The starting design was a nanobody of 121 residues, modelled against a long-chain-fatty-acid--CoA ligase from environmental samples, or possibly just one domain of that enzyme.

The target sequence was: MAALGTKNRMGDEMDEFVEINGTRVEMAELAASVMSELLDRESCAPDDNFFLLGGDSLLAVTAARRLSQKAGRPVAAQDIFLNPTPDELGAFLRTTPVAAHQR

The nanobody started as: QVQLVESGGGLVQAGGSLRLSCAASGFTTNNYVTWWYRQAPGKEREWVAAIVVSIGKTWYADSVKGRFTISRDNAKNTVYLQMNSLKPEDTAVYYCNVFLPLSRFDYEDYWGQGTQVTVSA

The predicted pose of the binder on its target:
């Protein structure tokens, strides 16, 4: 593993999980958590569409900001429109590069 | 400047059909989302259909699923809402909305002036 490969806490695949407060969280679960927080729901199922549950364009901007911060990856509102379910957005997050550090 | 013009509204009997159009001008990208909203008297505005114009991905509110179809004609920069099997509860002013992302967190948001749809029993 290159020098950057020590970011993972465990031996899981590098881009499937993120660590939140010492706990590994799958990208789809992270997406569902952000969606449920913004929609004031207890949970979102993997195939629940953010917009069908009451999301709108402005909440999508907020979701992108929170996901960018929590996943450490660039996320824009358009990515929410293209991937409106936790499963779809989680898959997008797993393939998105970690935010680049200047060298 | 950006302009949205809705058309195609009118009076129709229950069970009938209408096609609404939302013609956009003043920008050249297809990287935007068009929403159809409706607002009945005394009710909050609600969206009914949406399309990600660049790829044609769509979704519908449960109340219209199976009856309404949103589509696009990118050559005319126009989005359509085909409304079939209309019910009196579909009576509302219908608005198109364009959500145009400019960067990760910056966007522009445009609304048409609305077109009346009235469905009589």
């Amino acid at each position: 593993m290159a020098a950057l490969g020590t970011k993972n806490r465990m031996g899981d695949e590098m881009d499937e999980f993120v660590e939140i407060n010492g706990t590994r969280v799958e990208m789809a679960e992270l997406a569902a958590s952000v969606m449920s927080e913004l929609l004031d729901r207890e949970s979102c199922a993997p195939d629940d569409n953010f917009f069908l549950l009451g999301g709108d364009s402005l909440l999508a901007v907020t979701a992108a900001r929170r996901l960018s911060q929590k996943a450490g990856r660039p996320v824009a509102a358009q990515d929410i429109f293209l991937n409106p379910t936790p499963d779809e957005l989680g898959a997008f997050l797993r393939t998105t590069p970690v935010a680049a550090h200047q060298r | 400047q950006v302009q949205l013009v809705e058309s195609g509204g009118g009076l129709v009997q229950a069970g009938g059909s209408l096609r609404l159009s939302c013609a956009a001008s003043g920008f050249t990208t297809n990287n935007y989302v068009t929403w159809w909203y409706r607002q009945a008297p005394g009710k909050e505005r609600e969206w009914v259909a949406a399309i990600v114009v660049s790829i044609g991905k769509t979704w519908y509110a449960d109340s219209v699923k199976g009856r309404f179809t949103i589509s696009r004609d990118n050559a005319k920069n126009t989005v359509y809402l085909q409304m079939n099997s209309l019910k009196p509860e579909d009576t509302a002013v219908y608005y198109c909305n364009v959500f145009l992302p400019l960067s990760r967190f910056d966007y522009e948001d445009y609304w048409g002036q609305g077109t009346q749809v009235t469905v009589s029993a």

Numbering runs sequentially along each chain, without an antibody scheme. Every structure and binding effect here was computed, and experiments might tell a different story.

The nanobody sat on a largely helical surface. Its Val33, Trp35, Val52, Trp59 and Phe99 gathered around the target's Phe81, while Trp35, Trp59 and the framework residue Trp47 met the target's Phe51. In CDR3, Phe99, Arg104, Phe105 and Tyr107 spread over the target helix running from Ser57 to Arg65 and the loop from Pro74 to Ala76. Polar links included hydrogen bonds from the binder's Asn31 and Trp35 to the target's Gln78 and Ser57, and a salt bridge from its Lys57 to the target's Glu88. This design was the current lead, and each mutant was built on the lead of the moment and compared with it.

With F99L, computed binding went down. The binder's Phe99, in CDR3, had rested against the target's Ser57, Val61, Ala77 and Phe81, and the leucine mutant could not be placed reliably. Leucine is hydrophobic too, so the site probably needed the breadth of a flat ring.

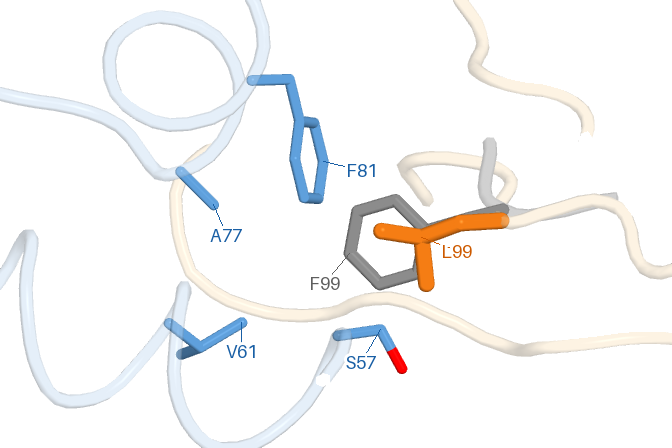
F99L beside the target's Ser57, Val61, Ala77 and Phe81, with the old side chain in gray, the new one in orange and target residues in blue. In every panel, a dashed line is a polar contact in that particular model; the text counts only contacts that most of the models share.

S103N+F105Y lowered computed binding. In CDR3, Ser103 had made no lasting contact, whereas Phe105 had lain against the target's Ala64 and Arg65. The mutant added an amide at one position and a hydroxyl at the other, but its placement was uncertain, and neither mutation could be singled out.

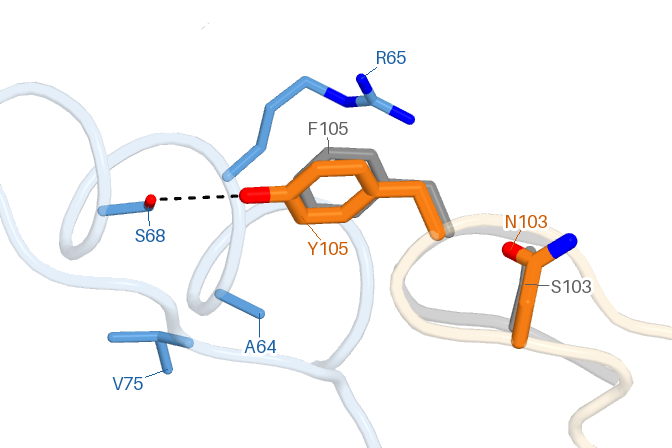
S103N+F105Y near the target's Ala64, Arg65, Ser68 and Val75.

For F99L+R104Y, computed binding fell as well. Besides losing the ring at 99, the binder traded Arg104, which had leaned on the target's Pro74 and Ala76, for an uncharged aromatic. No dependable pose emerged. Since F99L had been costly by itself, this said little about tyrosine at 104.

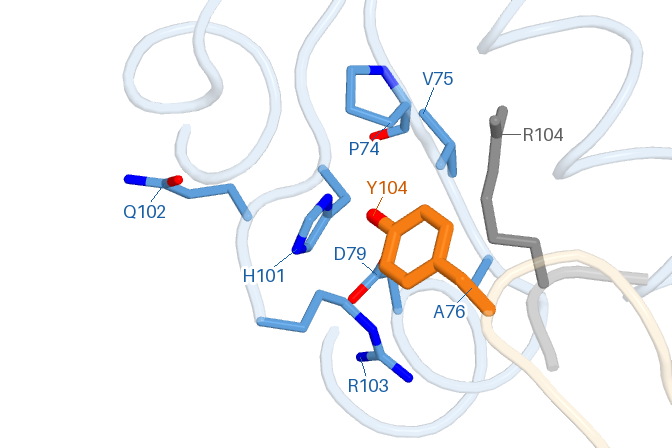
R104Y with the target's Pro74, Val75, Ala76 and Asp79, and its residues His101 to Arg103.

V33T+R104K sent computed binding sharply down. Threonine put a hydroxyl into CDR1 where Val33 had touched the target's Phe81, and lysine kept the charge at 104 without arginine's flat tip. A polar group beside that ring could have been costly, but the pair came together and the complex was too uncertain to read.

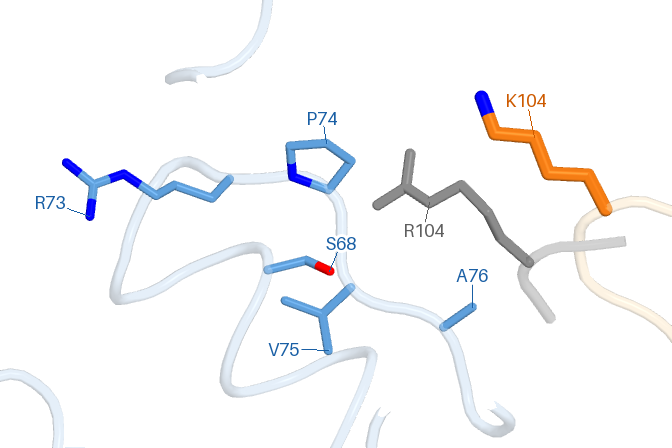
R104K, laid onto the earlier design's pose, near the target's Ser68 and Arg73 to Ala76.

Computed binding dropped with Y107M. The binder's Tyr107, farther along CDR3, had covered the target's Leu58 and Val61. With methionine, the nanobody had no well-defined position, suggesting that a slim, flexible chain was a poor substitute for a ring on this hydrophobic face of the helix.

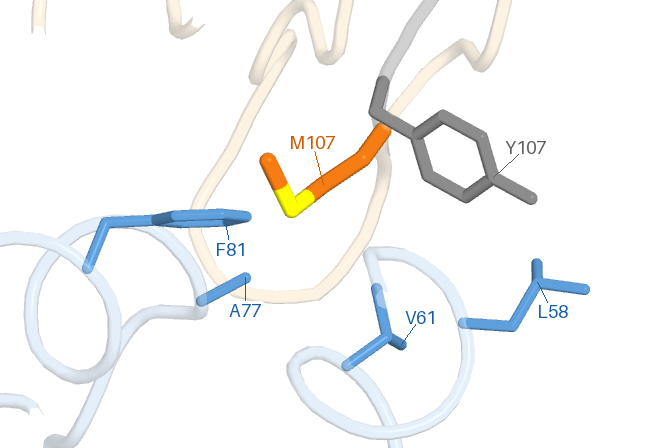
Y107M with the target's Leu58, Val61, Ala77 and Phe81.

F105L+Y107D produced a large fall in computed binding. It removed both the ring against the target's Ala64 and Arg65 and the ring against Leu58 and Val61, and left the docking unresolved. A carboxylate would be expected to suit the latter hydrophobic pair poorly, though the leucine may have shared the blame.

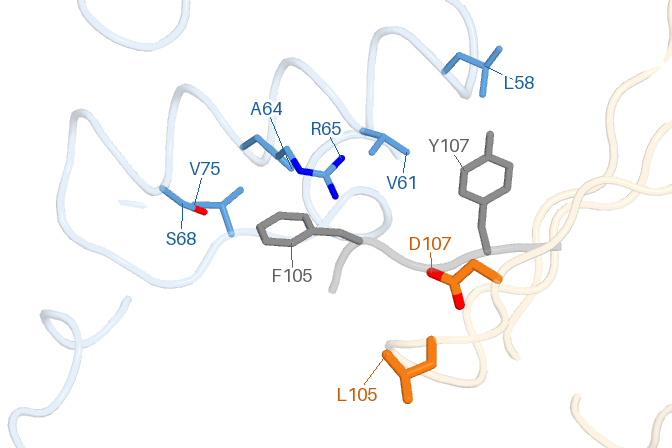
F105L+Y107D, laid onto the earlier design's pose, beside the target's Leu58, Val61, Ala64 and Arg65.

Under F99V, computed binding went down steeply, and again there was no trustworthy pose. Valine is shorter than leucine and branches close to the backbone, so it presumably filled even less of the space between the target's Val61 and Phe81. From phenylalanine to leucine to valine, the prediction worsened as the side chain shrank.

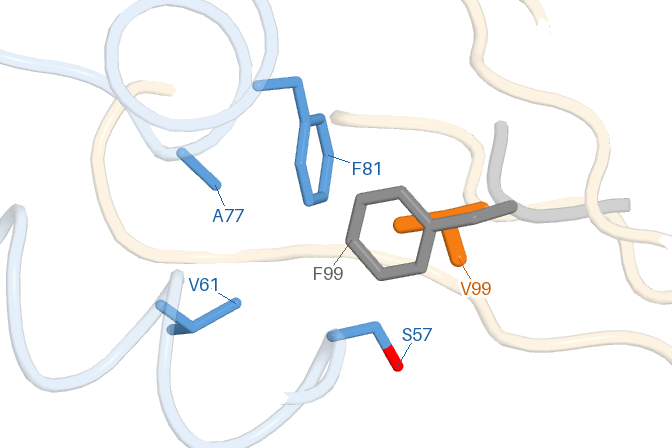
F99V among the target's Ser57, Val61, Ala77 and Phe81.

P101L raised computed binding by a large margin. Pro101 in CDR3 had only grazed the target's Gln78, whereas leucine settled against it. Other loop contacts shifted too: the binder's Arg104 left Pro74 and formed a salt bridge with Asp79, while its Phe105 moved from Ala64 and Arg65 to Ala76. The gain plausibly came from both a longer side chain and release from proline's backbone constraint. This mutant became the current lead.

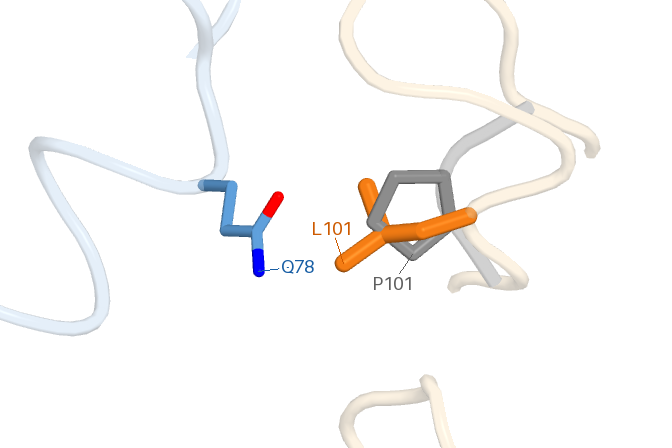
P101L next to the target's Gln78.

N97M brought computed binding far down. Asn97, at the base of CDR3, had no regular contact with the target, and the mutant could not be positioned with confidence, so the contacts did not explain the loss. The longer methionine may have disturbed the footing of the loop.

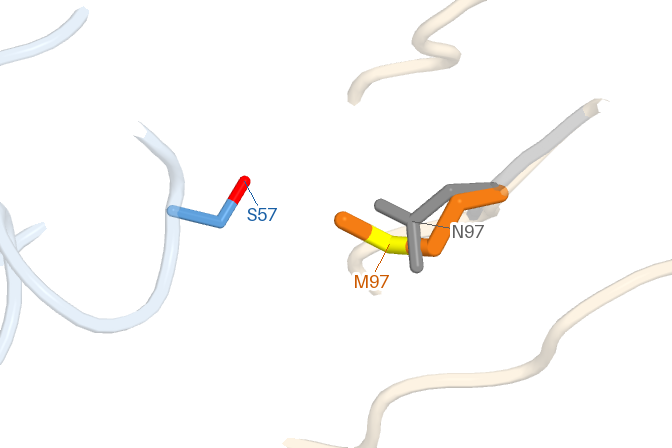
N97M, laid onto the earlier design's pose, near the target's Ser57.

With S103G+R104Y, computed binding went up. Position 103 stayed clear of the target. At 104, the salt bridge to Asp79 disappeared, but tyrosine lay along the target's Pro74, Val75 and Ala76, and its backbone hydrogen-bonded to that of Ala77. The binder's Phe99 also reached Leu58, Leu101 reached Phe81, and Phe105 left Ala76 for Ala64. A ring seemed well matched to this nonpolar loop, and glycine may have helped CDR3 bend, though their shares were not separated. Both were carried forward.

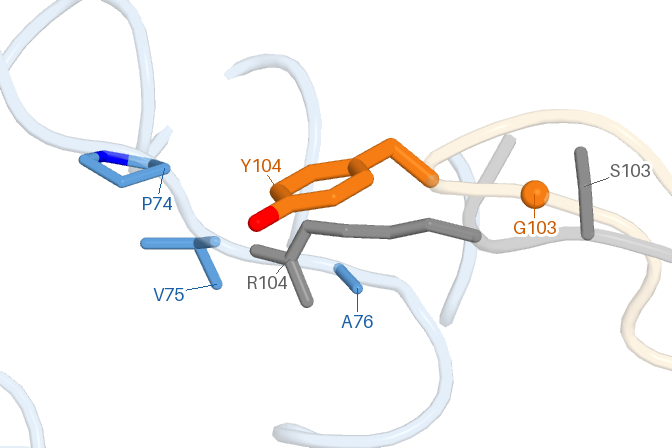
S103G+R104Y, with the old binder laid onto the new pose, beside the target's Pro74, Val75 and Ala76.

S54V+I55E left computed binding about level. In CDR2, valine merely brushed the target's Gln78, as serine had, and glutamate touched Leu82, as isoleucine had. Glutamate's methylene groups may have supplied enough nonpolar surface while its charge remained exposed to water. The current lead stayed as it was.

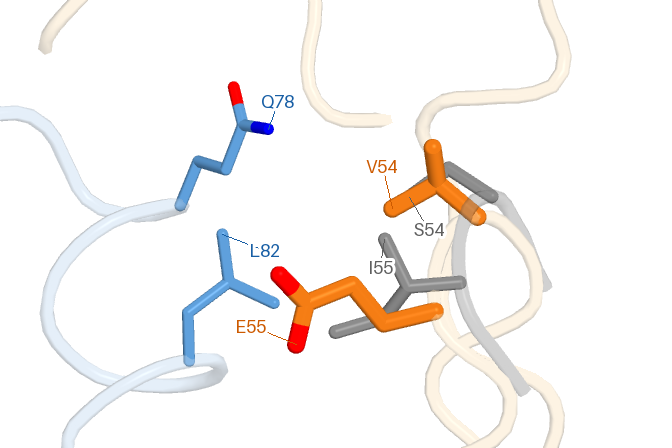
S54V+I55E near the target's Gln78 and Leu82.

Computed binding declined with N30D+L101P. Position 30 in CDR1 did not engage the target with either residue. The restored proline still met the target's Gln78 but missed Phe81. Although the binder's Asn31 added packing against Gln78, Phe99 lost Leu58, Trp35 lost Asp56 and Trp59 lost Pro84. Given the earlier result for P101L alone, the proline was the likelier cause.

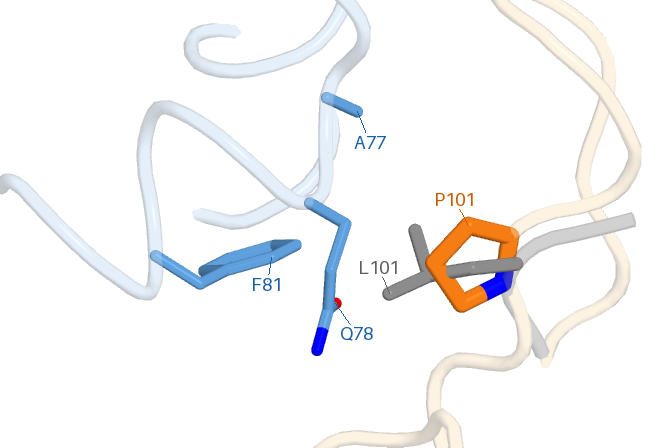
L101P with the target's Ala77, Gln78 and Phe81.

W59M+F105Y moved computed binding up. In CDR2, Trp59 had spanned the target's Phe51, Phe81 and Pro84; methionine kept only Phe51, but the binder's Val52 and Lys57 now closed against Leu82, while Trp35 let go of Asp56. Tyr105 retained the contacts with Ala64 and Arg65 and added a hydrogen bond to the backbone of the target's Val75.

That bond and a reseated CDR2 were both plausible contributors. F105Y had earlier been part of a losing pair, so its partner mutation or the surrounding loop apparently mattered. This mutant took over as the current lead.

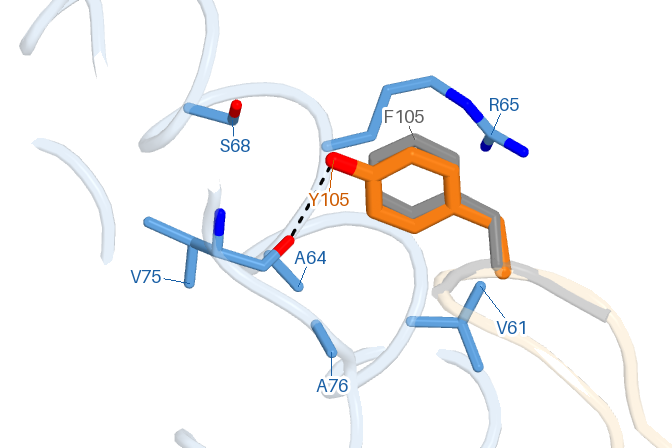
F105Y beside the target's Val61, Ala64, Arg65 and Val75.

K57Y+Y105F cut computed binding heavily. The binder's Lys57 had pressed against the target's Leu82, whereas tyrosine only skimmed Asn49 and Phe81. Phe105 kept Ala64 and Arg65 but, lacking the hydroxyl, gave up the bond to Val75. The binder's Val52 also lost Leu82, and Phe99 lost Phe81. Earlier leads had managed with Phe105, so the bulky ring at 57 may well have added to the damage.

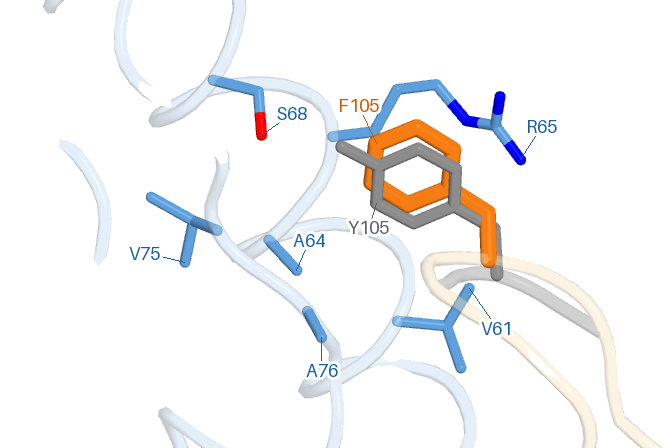
Y105F beside the target's Val61, Ala64, Arg65 and Val75.

After N31Y+F99Y, computed binding was much lower. Asn31 in CDR1 had hydrogen-bonded to the target's Gln78, and Phe99 had fitted against Ser57, Leu58, Val61 and Phe81. The mutant gave no credible arrangement. Replacing the small amide with a ring could have been responsible, as could pushing a hydroxyl into a mostly hydrophobic site.

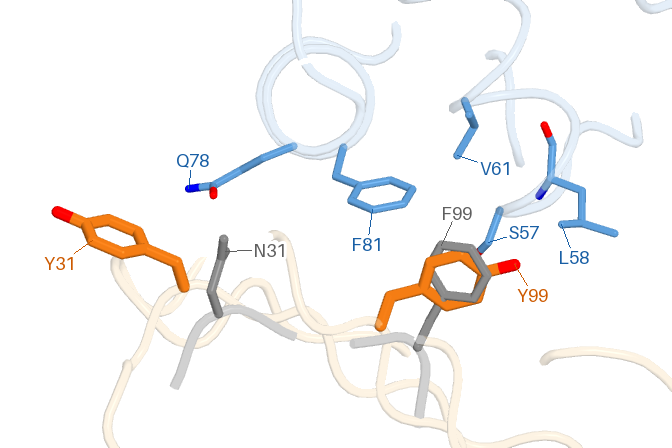
N31Y+F99Y with the target's Ser57, Leu58, Val61, Gln78 and Phe81.

D109Q made essentially no difference to computed binding. Neither aspartate nor glutamine at this late CDR3 position held on to the target, so the negative charge appeared to matter little. The mutation was not kept.

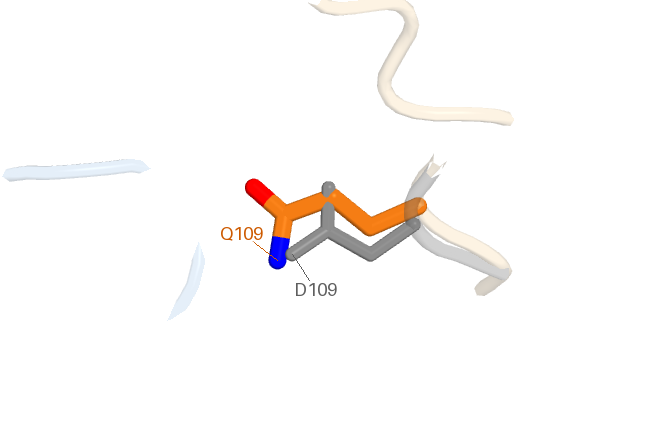
D109Q, with no target residue close enough to be drawn.

V33Y+Y105L took computed binding down a long way. It put a large ring where the compact Val33 had met the target's Phe81, and removed both the ring and the hydroxyl that Tyr105 had offered to Ala64, Arg65 and Val75. Crowding at one site and lost coverage at the other were reasonable guesses, but the pose was too doubtful to confirm either.

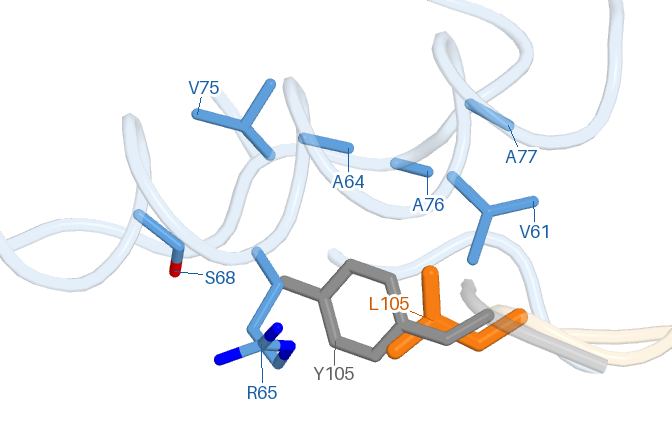
Y105L near the target's Ala64, Arg65, Val75 and Ala76.

With K57R+L101V, computed binding slipped. Arginine exchanged lysine's contact with the target's Leu82 for one with Pro84 and a hydrogen bond to the backbone of Phe81. The shorter Val101 kept Gln78 but fell short of Phe81. Meanwhile the binder's Trp35 lost Phe81, Phe99 lost Leu58, and Trp47 lost its bond to the backbone of Phe51. The new hydrogen bond apparently could not offset a looser centre.

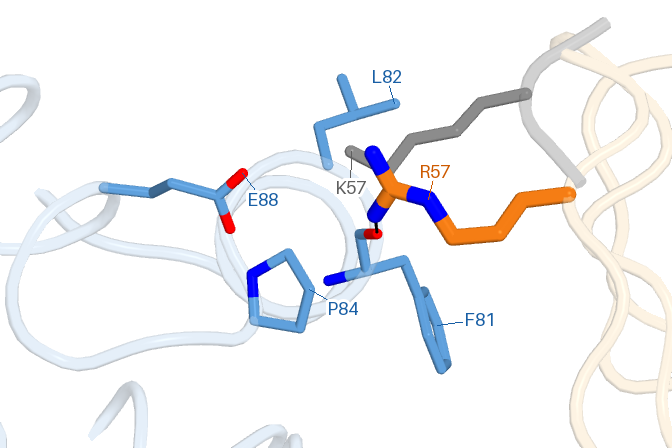
K57R with the target's Phe81, Leu82, Pro84 and Glu88.

N31D+Y105G caused a steep drop in computed binding. Asp31 did not preserve asparagine's hydrogen bond to the target's Gln78. Gly105, with no side chain, lost Ala64, Arg65 and Val75 and scarcely reached Val61. The neighbouring Tyr104 also came away from the target's Pro74, Val75 and Ala76, hinting that the ring at 105 had helped hold it there, although both mutations removed interactions.

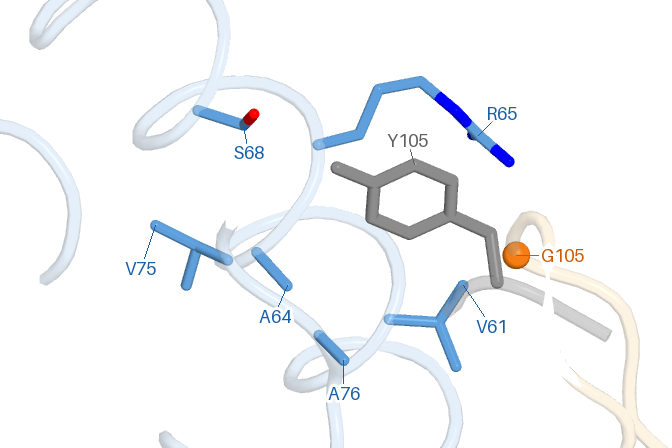
Y105G near the target's Val61, Ala64, Arg65 and Val75.

The best design overall was therefore the lead carrying W59M+P101L+S103G+R104Y+F105Y. Its computed binding was far above that of the start, and its interface was predicted with confidence.

Its sequence was: QVQLVESGGGLVQAGGSLRLSCAASGFTTNNYVTWWYRQAPGKEREWVAAIVVSIGKTMYADSVKGRFTISRDNAKNTVYLQMNSLKPEDTAVYYCNVFLLLGYYDYEDYWGQGTQVTVSA

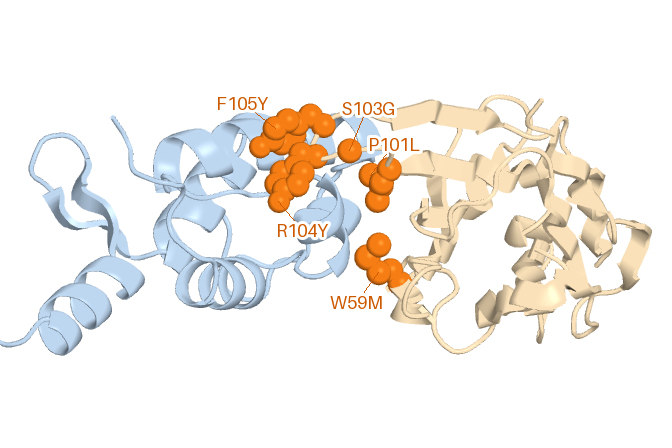
The whole final complex, with the target in pale blue, the binder in pale orange and the side chains that differ from the start as orange spheres.

Taken together, the predictions favored a binder that covered the target's exposed hydrophobic surface with closely fitting side chains, mostly from CDR3. They favored phenylalanine at binder position 99 between the target's Val61 and Phe81, leucine at 101 reaching Gln78 and Phe81, and tyrosine at 107 over Leu58. Those three choices had support from single mutations. On evidence from pairs, they also favored glycine at 103, tyrosine at 104 along the target's Pro74 to Ala76, and tyrosine at 105, covering Ala64 and Arg65 while bonding to the backbone of Val75.

Around that core, the preferred binder kept Asn31 for the target's Gln78, a compact Val33 for Phe81, Lys57 for Leu82, and Met59 with Trp35 and Trp47 for Phe51, although the two tryptophans were never varied. Positions 54, 55 and 109 seemed tolerant, and the salt bridges to the target's Asp79 and Glu88 were absent from the best design. The predictions argued against shrinking the rings at 99 or 107, putting proline at 101, or replacing Asn97 with methionine. Less directly, they discouraged stripping the ring from 105 or adding bulky rings at 31, 33 or 57.